# Nanobody variants against a phosphoribosyl-AMP cyclohydrolase

The target was phosphoribosyl-AMP cyclohydrolase from Pseudoclavibacter alba: MRDVVELSDAEVEEIIDSCTFNADGLIPAVVTAEGSAELLMVAWLNAESLRLTLTTREVTYWSRSRQELWRKGATSGHTQRLIECSLDCDRDVLHLVVEQAGAACHTGTRSCFDGDTLAVRFVASEGAA

The starting binder was a nanobody (VHH) of 121 residues: QVQLQESGGGLVQAGGSLRLSCAASGRTSSIFLMGWYRQAPGKERELVATIYKTGELYYADSVRGRFTIARDNAKNTVYLQMNSLNPEDTAVYYCNAVAVYIEENEAELYWGQGTQVTVSS

Predicted starting complex, target first:
């Protein structure tokens, strides 16, 4: 990804078109903190949530369980501002580098991986058959 | 599923070296990153080093220049070479992995059981 001040609408669509979304129209994102590179979370985007993320730089995900967009921290204020967006070589996983205000996870820690427990599981509640 | 098995911890004198290993088995092609964390008594767990599927690396400032993370793809094993150890490096070291299962819309975080590193003065 080249350095930019702002993406045009055409550039945003080119990035979206470069992504390999899975059969459900989703692409996973591995989210890390700017500076420290701490792993904050893994979450999913569809094309609409990715478009919003790229145009506003306020990271927005797709919630499978609620079937809706969710802008990270819209209620809590613990927002994520997009600093860098890249694709892996297969173009099927995003890596988002963000500046995060406050906590990433429901326990109020800065990373879902900071607690003294191994209780964080990213997918079990939505993948149940 | 992914299983992680750590080895290589122990007691070493200050200035010494240790190499930790973390062998991954199972659906290892789904692993996006592997890394090492550490937790000293009374402290929060901290990230030490990460290696991404792409080969990109990260090191915490406290270990940069002294520790090296590397991957042996043939063995699905990640190593942490720790040189110039000092007593502040004393901690339980945990290997972790994040696997992304793209078509299942799932991700899993896996942890090893931890291995003690003790650096005596």
């Amino acid at each position: 990804m080249r350095d930019v001040v702002e993406l045009s609408d055409a550039e945003v669509e080119e990035i979206i078109d470069s992504c390999t979304f899975n059969a459900d129209g989703l692409i996973p994102a591995v989210v890390t903190a700017e500076g420290s590179a701490e792993l904050l979370m893994v979450a999913w985007l569809n094309a609409e949530s990715l478009r919003l993320t790229l145009t506003t730089r306020e990271v927005t995900y797709w919630s499978r369980s609620r079937q809706e967009l969710w802008r990270k921290g819209a209620t809590s204020g613990h927002t994520q501002r997009l600093i860098e967006c890249s694709l892996d070589c297969d173009r099927d996983v995003l890596h988002l580098v963000v500046e995060q205000a406050g906590a990433a996870c429901h326990t109020g820690t800065r990373s879902c991986f900071d607690g003294d427990t191994l209780a964080v599981r990213f997918v079990a509640s939505e993948g149940a058959a | 599923q992914v299983q992680l098995q750590e080895s290589g911890g122990g007691l070493v004198q200050a200035g010494g070296s240790l190499r930790l290993s973390c062998a991954a088995s199972g659906r290892t092609s789904s692993i996006f990153l592997m890394g090492w964390y550490r937790q000293a008594p009374g402290k929060e767990r901290e990230l030490v080093a990460t290696i991404y599927k792409t080969g990109e690396l990260y090191y915490a400032d406290s270990v940069r220049g002294r520790f090296t993370i590397a991957r042996d793809n043939a063995k699905n094993t990640v190593y942490l070479q720790m040189n110039s150890l000092n007593p502040e490096d004393t901690a339980v070291y945990y290997c972790n992995a994040v696997a992304v299962y793209i078509e299942e819309n799932e991700a899993e975080l896996y942890w090893g059981q931890g291995t003690q590193v003790t650096v005596s003065s």

The site comprised target strands bearing P28, V30, V42, W44, V93 and H95, bordered by loops carrying polar residues such as N22, D24, R64, D88 and D92. The nanobody met it mainly through its three binding loops, CDR1 to CDR3. Numbering is sequential along each chain and follows no antibody scheme.

Each trial made one mutation in the baseline, the best design up to that point. All structures and binding effects were computed rather than measured, and they may be mistaken.

## CDR2 and the acidic loop

Trial 1 changed K to H at position 53 in CDR2, where the lysine grazed the target's D90. Computed binding was essentially unchanged, so K53 stayed. The histidine lay against the target's D88 and hydrogen-bonded to it. As the pose shifted, binder E44 gained a salt bridge to target R110, while binder L109 left target F122. These gains and losses may have offset one another.

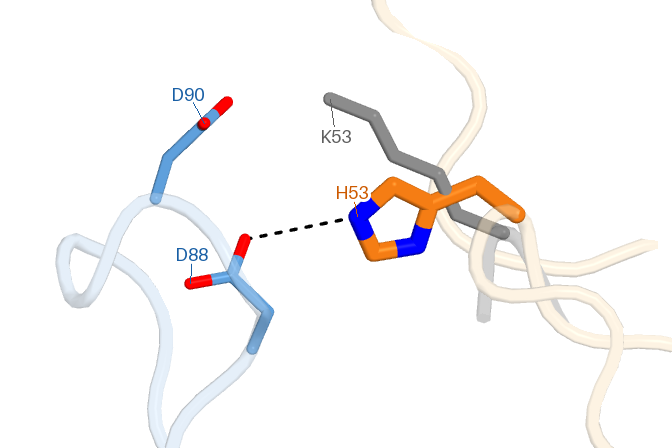
K to H at position 53, with the old side chain in gray, the new one in orange and the target's D88 and D90 in blue. Throughout, dashed lines are the polar contacts of just the one model drawn; the description keeps to bonds found in a majority of the models.

## CDR3 and CDR1 around the hydrophobic face

In CDR3, A107 rested on the target's V42, and trial 2 changed A to Y at this position. Predicted affinity fell sharply, and the mutation was dropped. The variant could not be placed reliably on the target. A plausible explanation is that a space suited to a methyl group could not hold an aromatic ring.

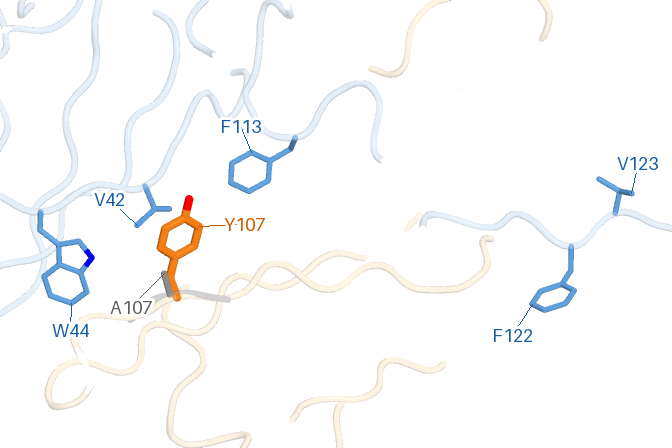
A to Y at position 107, with the target's V42, W44, F113, F122 and V123.

Trial 3 changed L to E at position 33, a CDR1 residue in only marginal contact with the target's V30. The variant scored far below the baseline and was set aside. No dependable pose emerged. The loss of so slight a contact hardly explains the result, although a carboxylate beside a nonpolar surface could be costly, or the leucine may have supported its own loop.

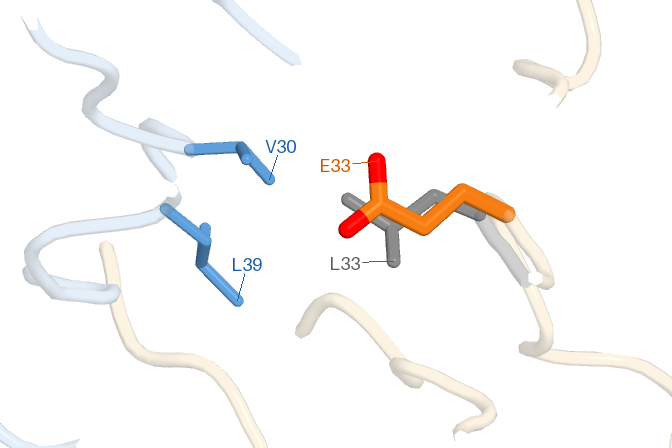
L to E at position 33, overlaid on the earlier pose, with the target's V30 and L39.

Trial 4 changed E to A at position 108 in CDR3, where the glutamate had no consistent partner on the target. Computed binding went up, and the variant became the baseline. The alanine just brushed the target's F113, and in the shifted pose binder L47 gained contact with target A37 while binder L109 lost target F122. Since the alanine touched so little, the benefit may have come from removing an unpaired negative charge near a partly hydrophobic, partly acidic surface.

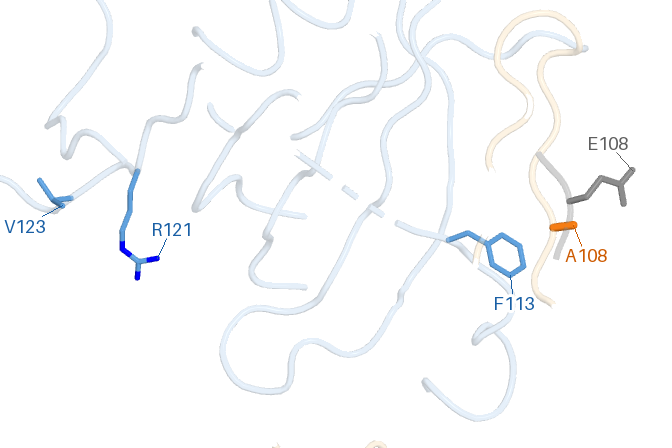
E to A at position 108, with the target's F113, R121 and V123.

With A108 in place, trial 5 changed V to A at position 98, a CDR3 residue that lay against the target's F113. The calculation strongly disfavored this mutation, and the valine was retained. No binding mode could be assigned with confidence. Removing two methyl groups probably left the hydrophobic packing underfilled.

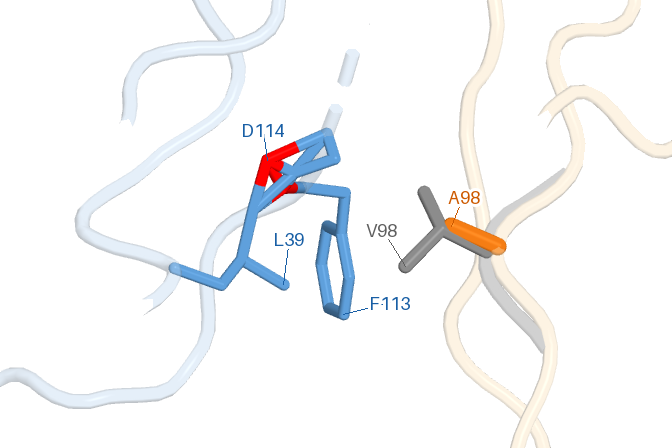
V to A at position 98, overlaid on the earlier pose, with the target's L39, F113 and D114.

## The middle and base of CDR3

Trial 6 changed N to R at position 105. The asparagine hydrogen-bonded to the target's N22 and D24, sat against W44 and R64, and made a backbone hydrogen bond to R64. Computed binding went down steeply, leaving the baseline as it was. The arginine variant had no reliable pose. Although arginine could in principle pair with D24, it was probably too long for a polar network arranged around a short amide.

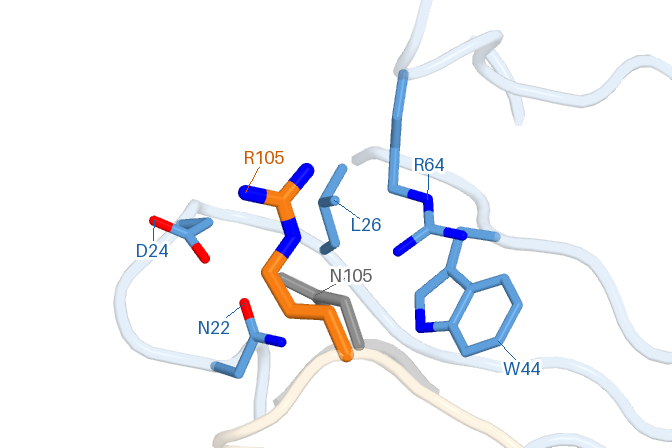
N to R at position 105, overlaid on the earlier pose, with the target's N22, D24, L26, W44 and R64.

Nearby, binder E103 touched the target's N22 and hydrogen-bonded to the backbone of A23. Trial 7 changed E to W at position 103. This variant scored far below the baseline and was not kept. Its placement was uncertain, but an indole cannot accept a hydrogen bond as a carboxylate does, and its bulk may also have crowded the target's loop.

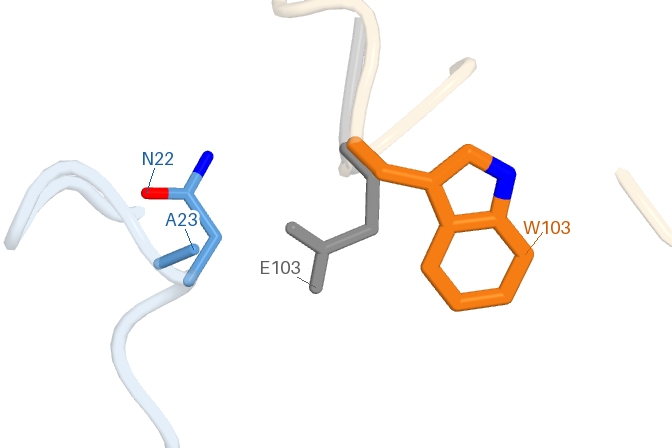
E to W at position 103, overlaid on the earlier pose, with the target's N22 and A23.

Trial 8 returned to the valine beside the target's F113, changing V to W at position 98. Predicted affinity fell by a wide margin, so V98 remained. The model offered no trustworthy complex. Taken with the alanine result, this suggested a space of limited size, which alanine underfilled and a rigid double ring overfilled.

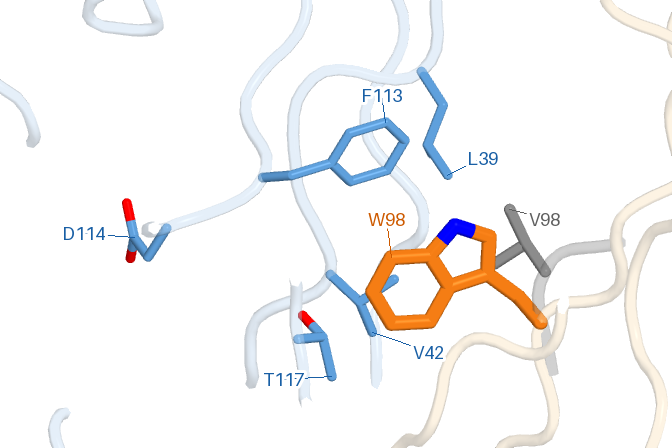
V to W at position 98, with the target's L39, V42, F113, D114 and T117.

In trial 9 the mutation was I to E at position 102. The isoleucine leaned on the target's D92 and V93, while its backbone hydrogen-bonded to N22. Glutamate was heavily disfavored by the calculation and was discarded. No clear pose was obtained. The mutation probably sacrificed nonpolar contact with V93 while bringing a like charge close to D92.

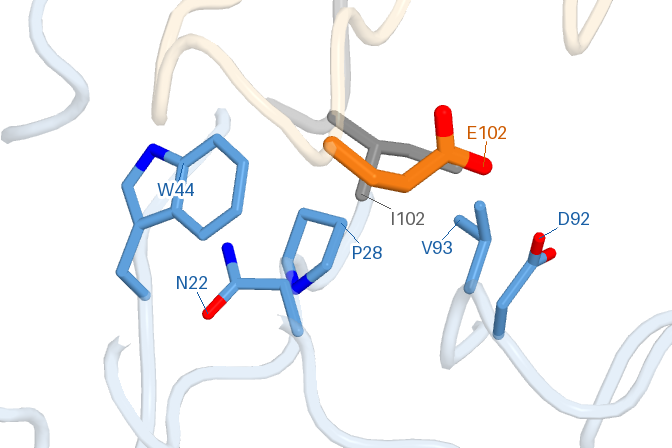
I to E at position 102, with the target's N22, P28, W44, D92 and V93.

## CDR1 and CDR3 across the strands and their rim

Trial 10 changed F to R at position 32 in CDR1, where the baseline's ring covered the target's V30, V93 and H95. Computed binding went down, and F32 was kept. In a shifted pose, the arginine still touched V93 and formed salt bridges with the target's D88 and D92, but binder K53 lost the salt bridge it made to D88 in this baseline. The new ion pairs apparently did not repay that loss together with the lost packing on V30 and H95.

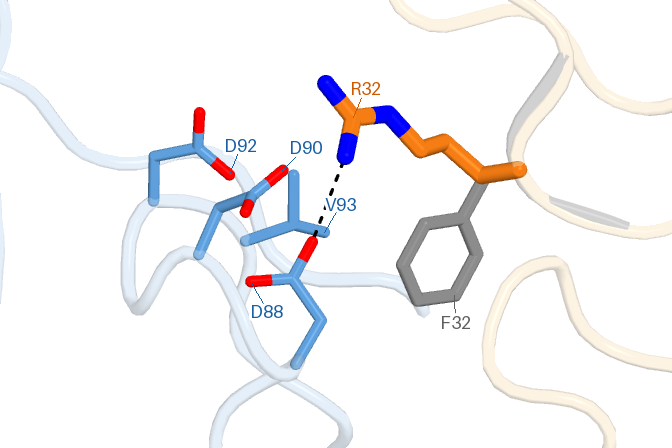
F to R at position 32, with the old binder overlaid on the new pose beside the target's D88, D90, D92 and V93.

Trial 11 changed E to Y at position 103, again replacing the glutamate that met the target's N22 and the backbone of A23. Predicted affinity fell greatly, and the baseline stood. As with tryptophan, the pose was unresolved. Both results were consistent with a need for the glutamate's hydrogen bond or a lack of room for rings, and they did not distinguish between the two.

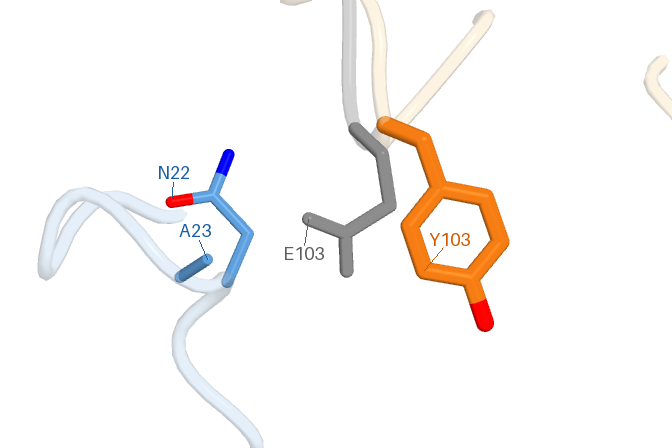
E to Y at position 103, overlaid on the earlier pose, with the target's N22 and A23.

Trial 12 changed F to S at position 32, replacing the ring over the target's V30, V93 and H95. The variant scored far below the baseline and was dropped. It gave no convincing complex. Serine probably left this patch uncovered, whereas arginine, with its smaller penalty, had at least reached V93 and the neighboring aspartates.

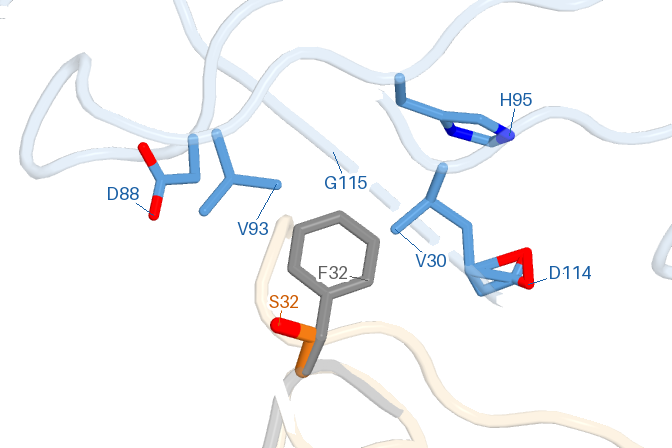
F to S at position 32, overlaid on the earlier pose, with target residues including V30, D88, V93 and H95.

Trial 13 changed V to L at position 98, where the valine contacted the target's F113. Predicted affinity rose, and this variant became the baseline. The pose adjusted, with L98 settling against the target's V30, L39 and V42, and binder L109 also reaching L39. Leucine seemed to supply the reach that alanine and valine lacked without the bulk of tryptophan.

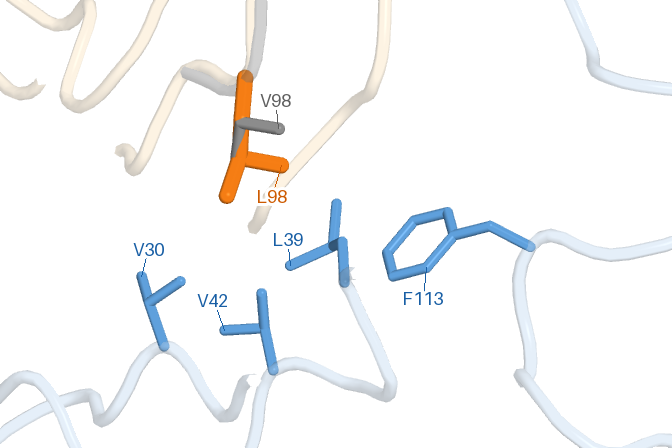
V to L at position 98, with the old binder overlaid on the new pose beside the target's V30, L39, V42 and F113.

## CDR2 beside the target's H95

On the baseline carrying L98 and A108, trial 14 changed E to T at position 56, where the glutamate only skimmed the target's H95. The two designs scored about level, and E56 stayed. The pose moved, and the threonine made no persistent contact with the target, suggesting that this position contributed little.

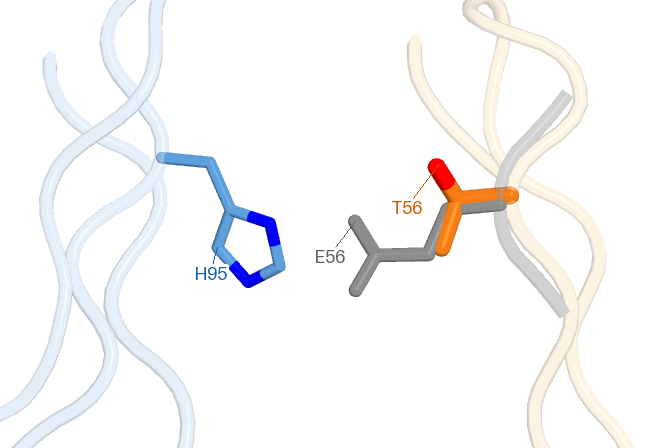
E to T at position 56, with the target's H95.

Trial 15 changed Y to F at position 52, whose ring lay on the target's H95. Computed binding held roughly steady, so the tyrosine was retained. The phenylalanine kept that contact and also touched the target's T32. The hydroxyl group therefore appeared dispensable.

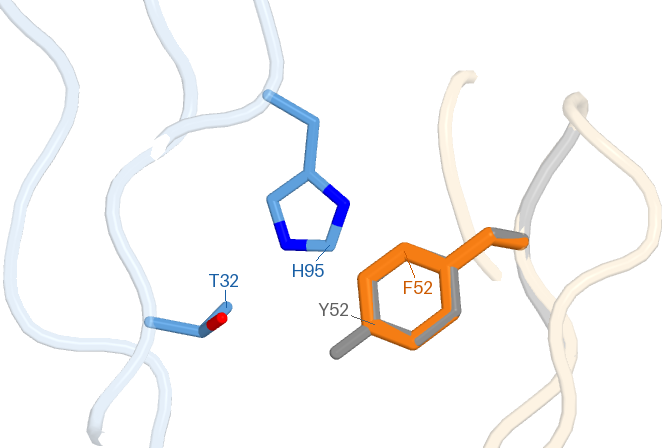
Y to F at position 52, with the old binder overlaid on the new pose beside the target's T32 and H95.

## The interface as a whole

The best design was the variant from trial 13: QVQLQESGGGLVQAGGSLRLSCAASGRTSSIFLMGWYRQAPGKERELVATIYKTGELYYADSVRGRFTIARDNAKNTVYLQMNSLNPEDTAVYYCNALAVYIEENEAALYWGQGTQVTVSS

It combined E to A at position 108 with V to L at position 98 and scored far above the starting design. Its interface was predicted with moderate confidence.

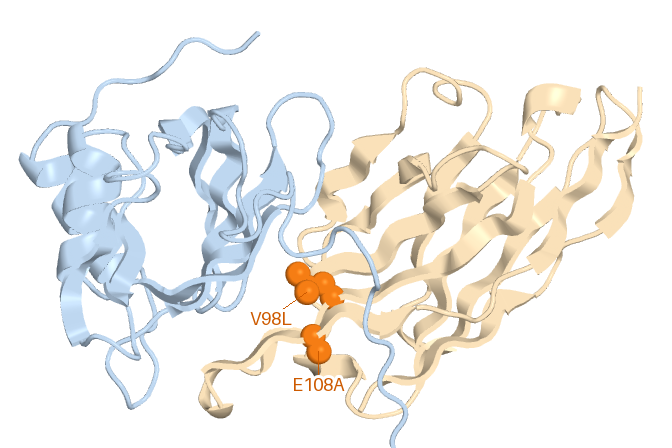
The whole final complex, with the target in pale blue, the binder in pale orange and the side chains that differ from the start as orange spheres.

The predictions favored a binder that covered the target's hydrophobic face with closely fitted nonpolar side chains. These were F32 over the target's V30, V93 and H95, L98 against V30, L39 and V42, I102 beside V93, and a small A107 on V42. At the polar rim they favored the short amide of N105, which in the final model hydrogen-bonded to the target's N22, D24 and W44. They also preferred leucine to glutamate at binder position 33 and glutamate to either aromatic residue tried at 103, although neither position was among the main contacts of that model. CDR2 was more permissive, tolerating the single mutations tried at 52, 53 and 56.

The calculation disfavored negative charge at binder positions 33, 102 and 108, large rings at 98, 103 and 107, and very small side chains at 32 and 98. It also disfavored arginine at 105 and at 32, where even new salt bridges did not appear to make up for a well-placed aromatic ring.